# Changing a nanobody against a NUMOD4 domain-containing protein

The nanobody covered a patch of loop, helix and strand on a NUMOD4 domain-containing protein from Bacillota. This surface mixed hydrophobic side chains with exposed backbone and charged residues. All structures and binding outcomes described here were computed, and none was measured.

Target sequence: MIEIWRNIKDYEGLYQVSNCGRVKRLSNNRQMKEKILRSVKHGRGYLKIGLHKNGSQKDYFIHRLVAQAFIINPINLPEVNHRDENKHNNNISNLEWCSSKYNANYGTRNERCHLYKDKNIILASY

Starting nanobody: QVQLQESGGGLVQAGGSLRLSCAASGNIPLSLNAGWYRQAPGKEREFVAAIMLFGRTIYADSVKGRFTISRDNAKNTVYLQMNSLKPEDTAVYYCASGGLEYWGQGTQVTVSS

The predicted pose of the binder on its target:
Amino acid sequence: MIEIWRNIKDYEGLYQVSNCGRVKRLSNNRQMKEKILRSVKHGRGYLKIGLHKNGSQKDYFIHRLVAQAFIINPINLPEVNHRDENKHNNNISNLEWCSSKYNANYGTRNERCHLYKDKNIILASY
Amino acid sequence: QVQLQESGGGLVQAGGSLRLSCAASGNIPLSLNAGWYRQAPGKEREFVAAIMLFGRTIYADSVKGRFTISRDNAKNTVYLQMNSLKPEDTAVYYCASGGLEYWGQGTQVTVSS
């Protein structure tokens, strides 16, 4: 997949995000060169980044920046799921808008809960 | 420079069918996702249908069962097959991609009773 860069909402002219999960600061005519920014790991394993505008900084989850720039969300689903369960893989092919319930129950969590319930049922029927 | 081009609109009788096309040029891959929106005079633009990266489709309730979105990735083109058309489907139809930053010029659909 060819890397494509799109403006980050509210940061047009300042920052862009790619379909591969990278964030860059755009150049200006005076002091700043274009630079690919380094992400920081959040405590729950997501990658985040700080964006500066008007003298202040706000932190953003990269997976949300990618999904907001590249993935239609016509019914305004609240969360973004990592399809391979790797929170560092922010390629667009790995991301989907989803409900809070779906995201909380996705992947091996549901499978582990199913196995635990099956084990408990067996023990109770004894 | 036009990067999304809708076509296939026109005048059709109620109960009839139309097929809309949207071709993209430049750096707008409809294979990532694409959608159709519509706007009737005096109304806000509303969602019609979308097709996602892996082919999952989403429809507005008002068009479910009547409209079908499809895509040809080789041609970078998305389609909207509209069947059983009603006068309330009269609108300008817009193709869109991504975070809605990329819009076409629209194609008029008019459904007469």

Numbering runs sequentially along each chain and follows no antibody scheme. Residues belong to the nanobody unless marked as the target's. Each design was made from, and compared with, the best one so far, called the reference.

## Design 1: L32Y, F54R and E101Y

Together, L32Y, F54R and E101Y ranked worse than the starting nanobody, which remained the reference. Y32 in CDR1 gained a hydrogen bond to target N19, as did Y101 in CDR3 to target E12. In CDR2, however, F54 had rested against target S93, and R54 found no lasting partner. The binder also shifted, so the loss or the movement may have outweighed the new bonds.

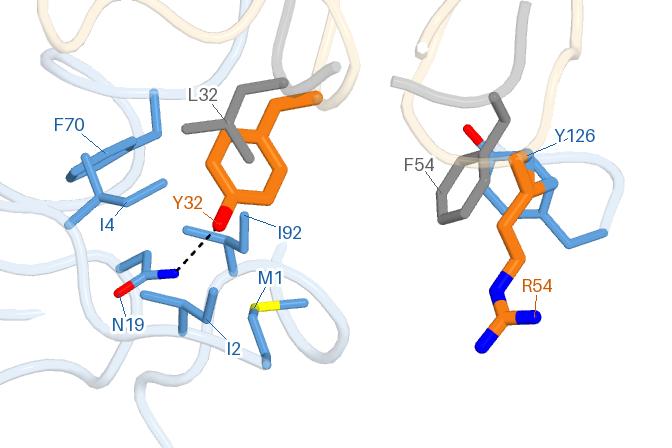
L32Y and F54R near target M1, I4, N19 and I92, with old side chains in gray, new ones in orange and target residues in blue. Throughout, dashed lines are the polar contacts of just the one model drawn; a bond that most other predictions lack is treated as absent in the text.

## Design 2: N33S and M52F

N33S with M52F was predicted to bind more tightly and became the reference. S33 in CDR1 kept the hydrogen bond to the backbone of target I72 but dropped that to target F70. In CDR2, M52 had only grazed target I71 and I72, whereas F52 packed against them. A ring covering these hydrophobic side chains plausibly helped, although neither change was tested alone.

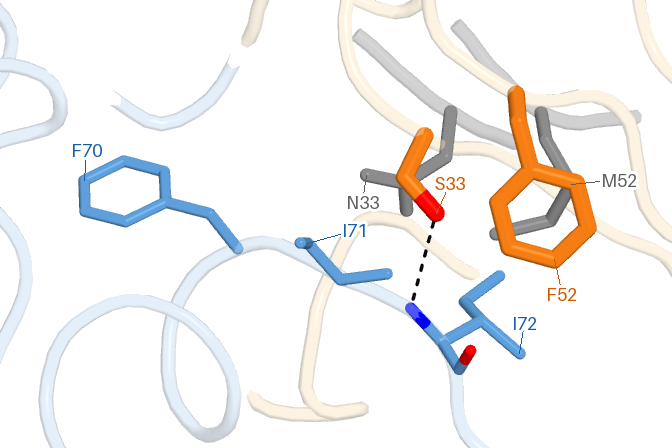
N33S and M52F beside target F70, I71 and I72.

## Design 3: G99Q

G99Q was predicted to weaken binding greatly. G99 in CDR3 had formed a backbone-to-backbone hydrogen bond with target A69, and with glutamine the binder could not be placed reliably. Such a close approach probably left little room for a side chain.

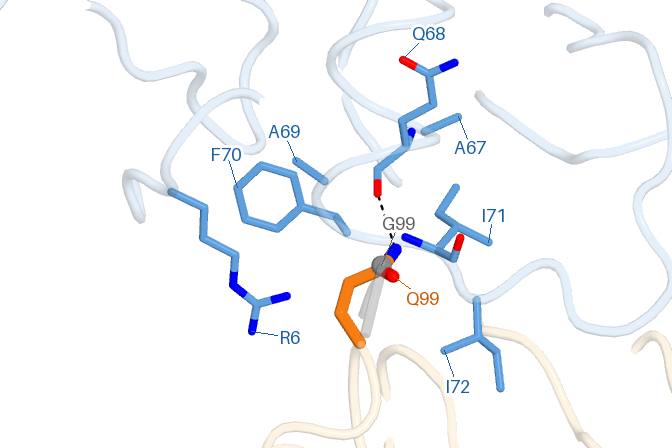
G99Q with target R6 and A67 through I72.

## Design 4: L53W, G99S and Y102D

The design with L53W, G99S and Y102D was a poorer predicted binder. D102 replaced tyrosine's packing on target R6 with a salt bridge, but W53 lost leucine's contact with target I92, and S99 lost the backbone bond to target A69. Even serine may have been too large there, though the other changes could have contributed.

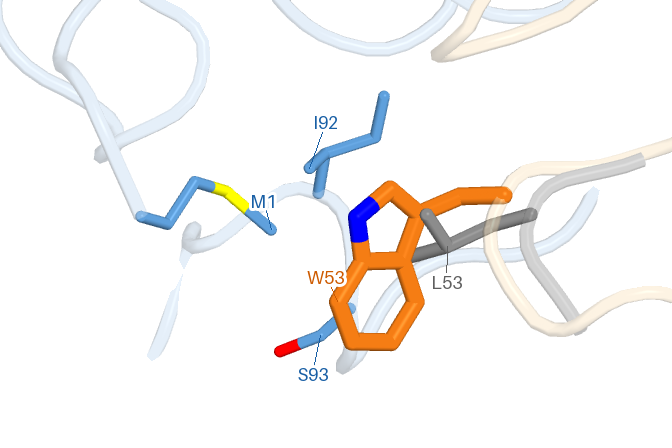
L53W beside target M1, I92 and S93.

## Design 5: S97N

S97N was predicted to stabilize the complex and was carried forward. This CDR3 residue gave up serine's hydrogen bond to target R6, so its own contacts did not explain the gain. The benefit may have been indirect: the N27 backbone now bonded to target R6, E101 bonded to target N7, and A50 packed against target I72.

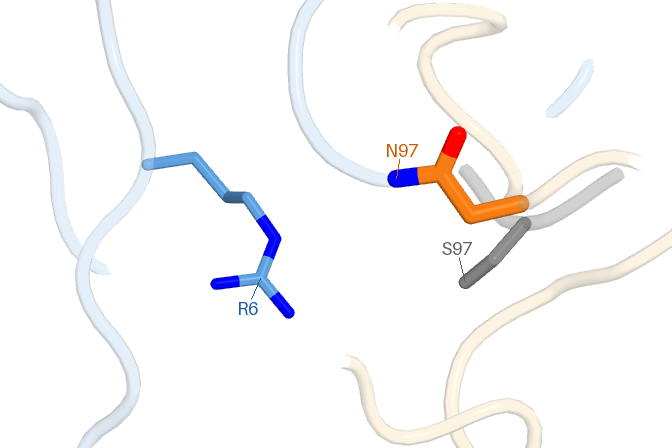
S97N next to target R6.

## Design 6: P29N, I58K and G99V

Combining P29N, I58K and G99V ranked far worse. P29 had lain against target I4, I58 against target P74, and G99 had bonded to target A69. The variant had no dependable binding geometry. Crowding at position 99 was a likely cause, but putting polar groups at hydrophobic contacts could also have hurt.

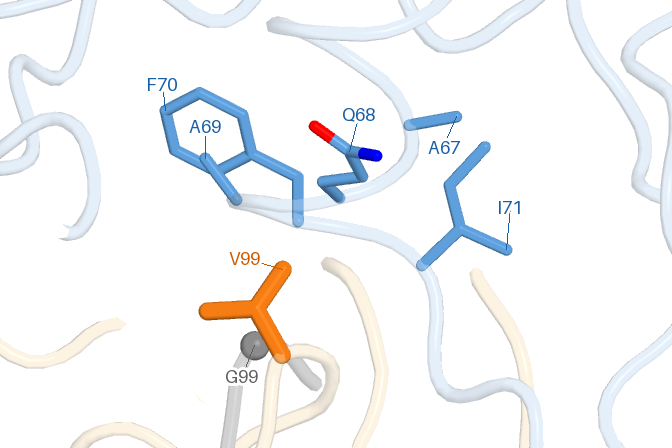
G99V laid onto the reference pose, with target A67 through I71.

## Design 7: G98D

G98D alone was predicted to bind much more weakly. The backbone of G98 in CDR3 had hydrogen-bonded to that of target I72, and aspartate left the binder's position uncertain. It presumably added bulk and a poorly hydrated charge beside a hydrophobic surface.

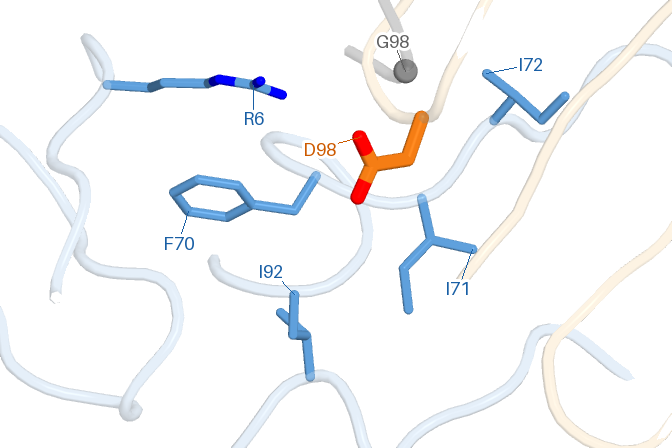
G98D with target R6, F70, I71, I72 and I92.

## Design 8: F54P and L100R

F54P plus L100R was predicted to destabilize the complex severely. F54 had contacted target S93 and L100 target I72, but no convincing complex emerged after the changes. Proline may have distorted CDR2, or arginine may have fitted poorly near the target's positively charged R6 and K9.

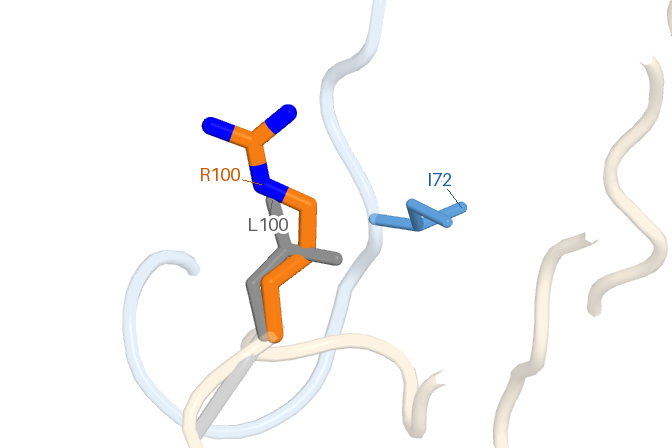
L100R overlaid on the reference pose, beside target I72.

## Design 9: A50G, G98D and Y102F

A50G, G98D and Y102F gave a much poorer predicted binder. In the reference, A50 and G98 had engaged target I72, and Y102 had leaned on target R6. The variant's placement was unreliable, as with G98D alone, so little could be learned about the other changes.

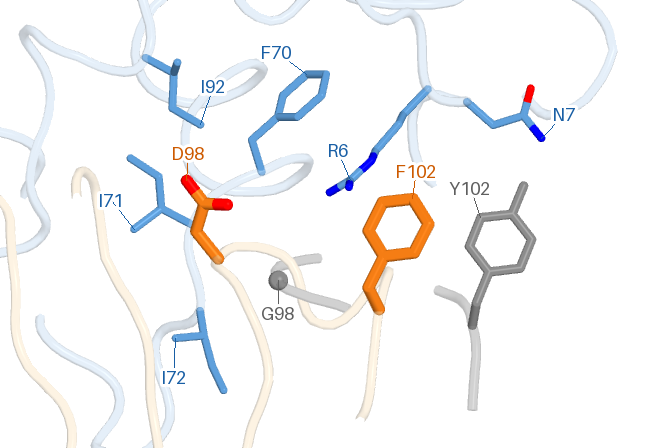
G98D and Y102F near target R6, N7 and F70 through I72.

## Design 10: A34W and F52V

A34W with F52V ranked far worse. W34 in CDR1 made no more contact with target I72 than alanine had, while V52 lost the ring's packing on target I71 and I72. The binder moved, and G98 lost its backbone bond. Valine was probably too short, and tryptophan may also have disturbed the loops.

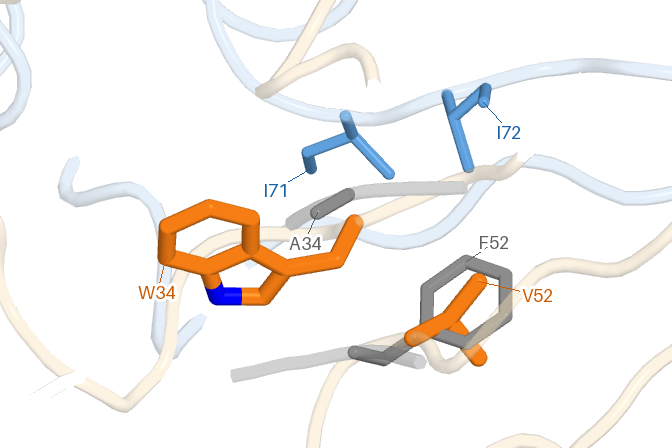
F52V and A34W beside target I71 and I72.

## Design 11: S33A, G98D and G99E

S33A, G98D and G99E were predicted to weaken binding sharply. The old residues had all bonded to target backbone, S33 and G98 at target I72 and G99 at target A69. No trustworthy arrangement remained, consistent with removing a bonding hydroxyl and forcing acids into a tight space.

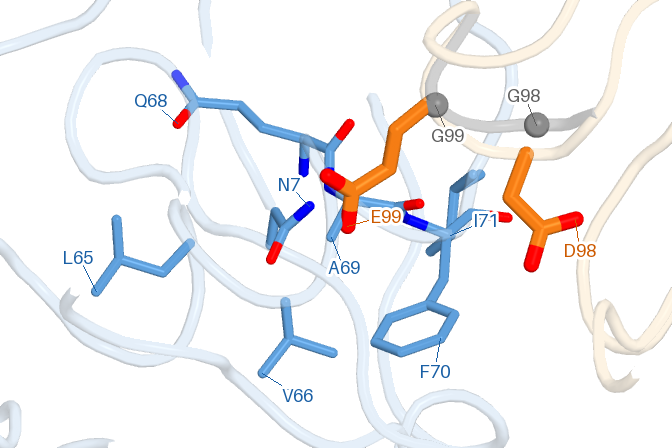
G99E and G98D laid onto the reference pose, near target Q68, A69, F70 and I71.

## Design 12: G35L and G98R

G35L with G98R was predicted to bind far more weakly. G35 in CDR1 had only brushed target I72, while G98 had bonded to its backbone. The new contacts could not be assigned with confidence. Since both charges had now fared badly at position 98, space or backbone shape seemed a likely constraint.

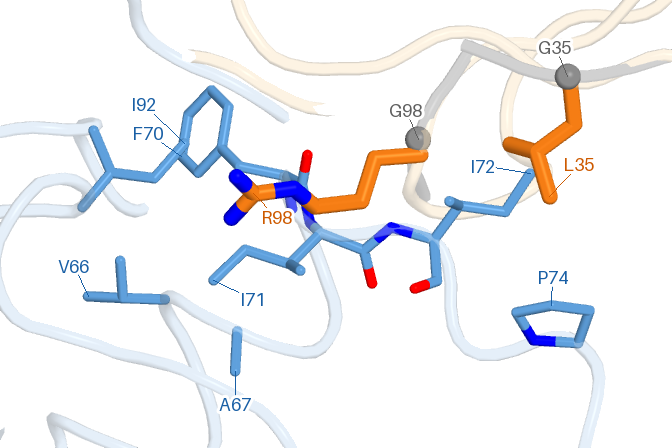
G98R and G35L superimposed on the reference pose, near target F70, I71, I72 and P74.

## Design 13: G35Y and L53S

G35Y and L53S ranked much worse, and the binder had no well-defined placement. Serine replaced a leucine that had packed on target M1 and S93. Tyrosine may have overfilled the space between G35 and target I72, but the effects could not be separated.

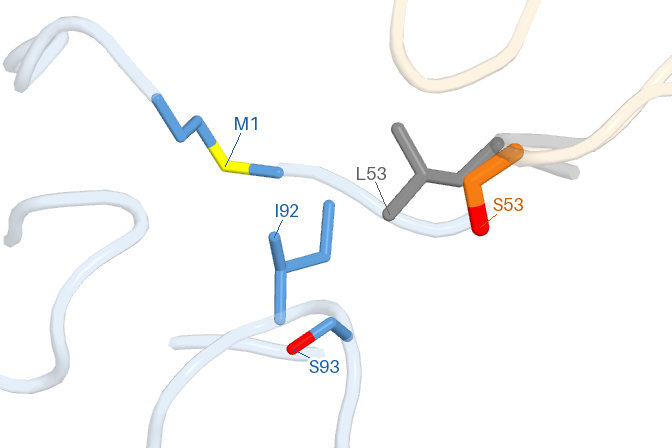
L53S laid onto the reference pose, with target M1, I92 and S93.

## Design 14: L32Y, S33N and N97S

L32Y with the reversions S33N and N97S was a far poorer predicted binder. Y32 touched target M1 in place of target F70, N33 regained its bond to the target F70 backbone, and S97 only skimmed target I72. Elsewhere, N27 lost its bond to target R6 and P29 its packing on target I4. Undoing changes from earlier improvements may have mattered more than adding tyrosine.

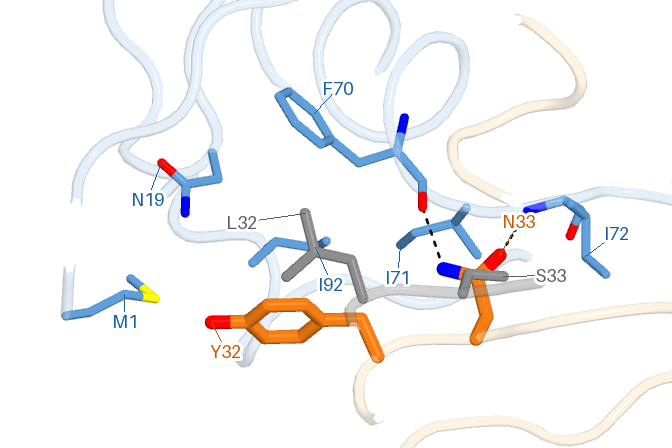
S33N and L32Y with target M1, N19, F70 through I72, and I92.

## Design 15: F54R, L100D and E101Y

F54R, L100D and E101Y were predicted to strengthen binding, and all were kept. Where F54 had simply packed on target S93, R54 bonded to the backbone of target S93 and L95 and formed a salt bridge with target E96, despite the nearby positive charge of target R83. D100 traded leucine's packing on target I72 for a salt bridge with target K9. Y101 packed against and bonded to target E12, replacing glutamate's bond to target N7.

F54R and E101Y had ranked worse in design 1, where R54 lacked a partner. Their value apparently depended on the surrounding sequence and the pose.

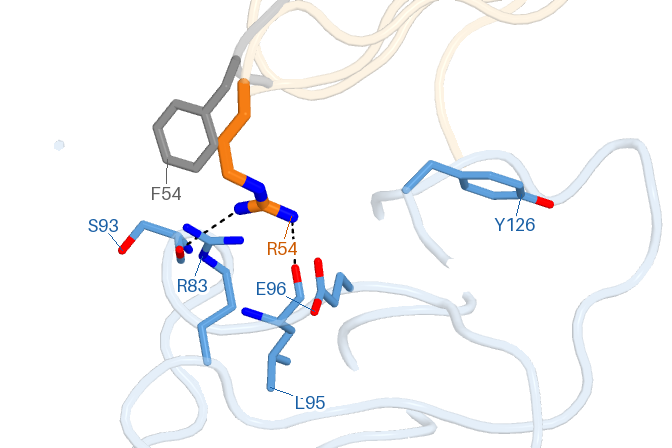
F54R with target R83, S93, L95, E96 and Y126, the old binder laid onto the new pose.

## Design 16: L32Y and L53M

L32Y with L53M was predicted to bind more tightly and became the reference. L32 had touched target M1 and F70. Y32 packed on target N19, F70 and I92 and hydrogen-bonded to that asparagine, suiting a site that was partly polar and partly hydrophobic. The flexible M53 kept leucine's contact with target S93 and also reached target I92. Either change, or both, could have supplied the gain.

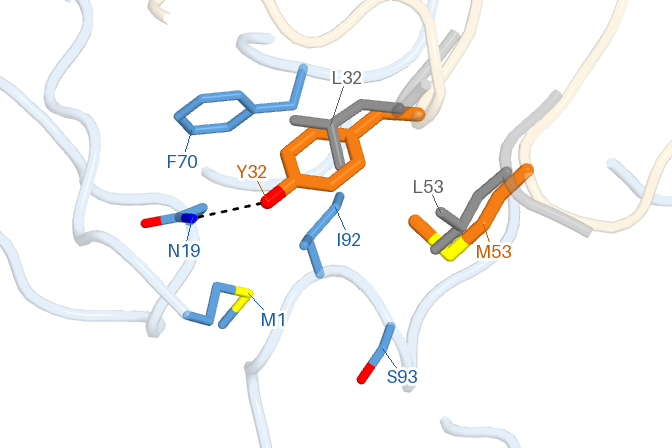
L32Y and L53M among target M1, N19, F70, I92 and S93.

## Design 17: P29L and F52I

P29L and F52I were predicted to destabilize the complex greatly. L29 kept contact with target I4 and added target F70, while Y32 lost its hold on target N19 and F70. F52 had spanned target I71, I72, P74 and Y126, but I52 scarcely reached target I72. As in design 10, a branched aliphatic residue seemed a poor substitute for the ring, although L29 may also have displaced Y32.

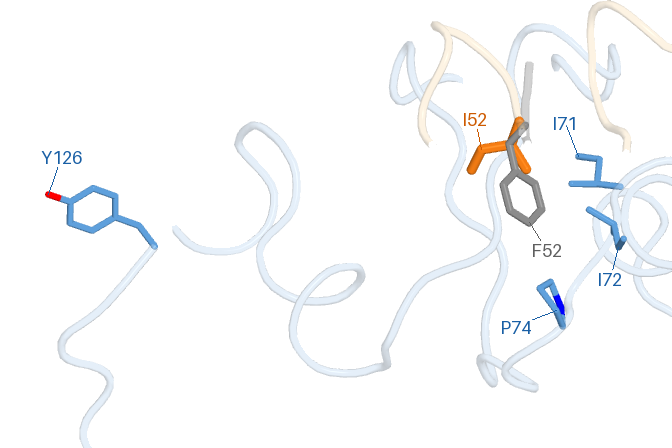
F52I beside target I71, I72, P74 and Y126.

## Design 18: M53S and Y102V

M53S with Y102V ranked worse. M53 had packed on target I92 and S93, and Y102 on target R6, but neither smaller replacement kept a stable contact. D100 and Y101 also lost their links to target K9 and E12, suggesting that the disturbance spread along CDR3.

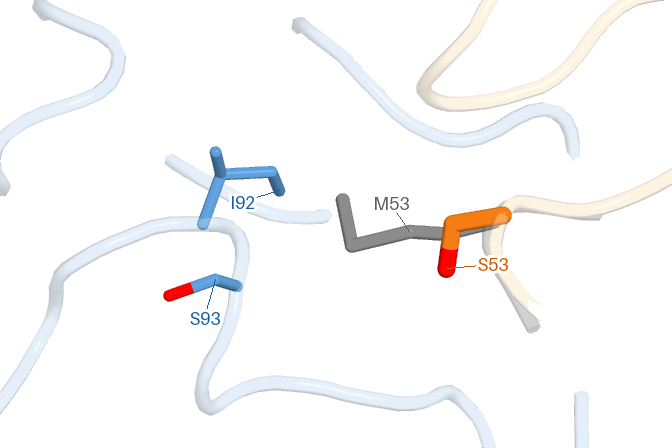
M53S next to target I92 and S93.

## Design 19: Y101N

Y101N was predicted to weaken binding. Tyrosine had packed on target N7 and E12 and hydrogen-bonded to the latter, whereas asparagine hardly reached that glutamate. F52 also lost contact with target P74 and Y126. This single change supported a role for Y101, probably through both its reach and its ring surface.

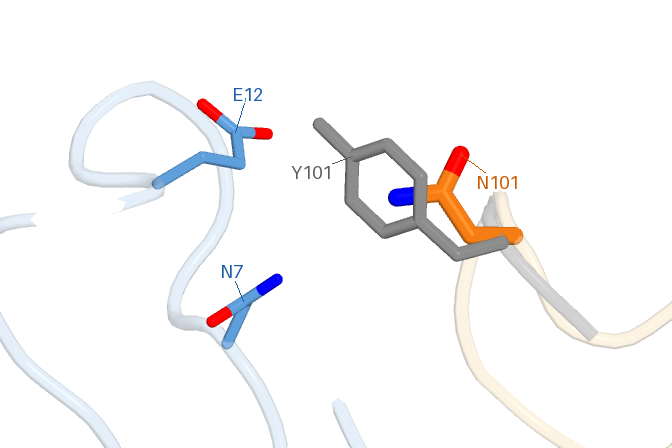
Y101N beside target N7 and E12.

## The final design

Design 16 was the best overall and ranked far better than the start. It carried L32Y, N33S, M52F, L53M, F54R, S97N, L100D and E101Y, and its interface was predicted with confidence.

Final nanobody: QVQLQESGGGLVQAGGSLRLSCAASGNIPLSYSAGWYRQAPGKEREFVAAIFMRGRTIYADSVKGRFTISRDNAKNTVYLQMNSLKPEDTAVYYCANGGDYYWGQGTQVTVSS

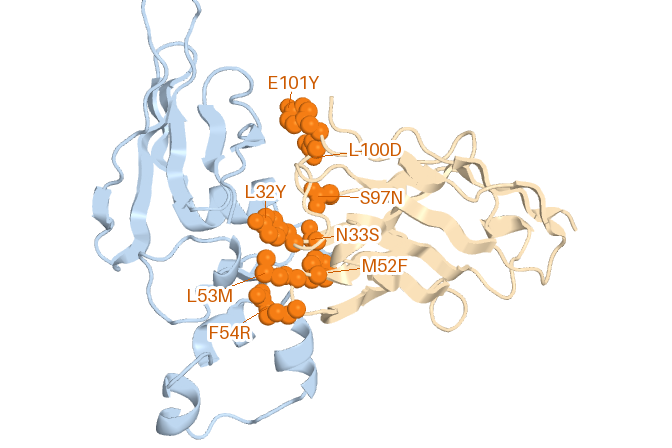
The whole final complex, with the target in pale blue, the binder in pale orange and side chains that differ from the start as orange spheres.

## What the predictions favored

At the center, the predictions favored a close fit to the target stretch from A69 to P74. S33 and G99 bonded to its backbone, while F52, I58 and framework residue F47 covered its hydrophobic side chains. The preferred pattern was a small hydrogen-bonding residue at 33, an aromatic ring at 52, and glycine at 98 and 99. Beside this, P29 met target I4, tyrosine at 32 combined packing with a bond to target N19, and a flexible hydrophobic residue at 53 covered target I92 and S93.

Around the edge, they favored complementary charges and polar aromatics: R54 facing target E96, D100 facing target K9, Y101 on target N7 and E12, and Y102 on target R6. Asparagine was preferred to serine at 97, and in the final model it bonded to target R6.

The clearest thing to avoid was a side chain at 98 or 99, since every such design ranked worse, usually by a wide margin. Bulk at 34 or 35, valine or isoleucine at 52, and serine at 53 were also disfavored, though only tested alongside other changes. That caveat mattered, because all the changes in the poorer-ranking design 1 ended up in the best predicted binder.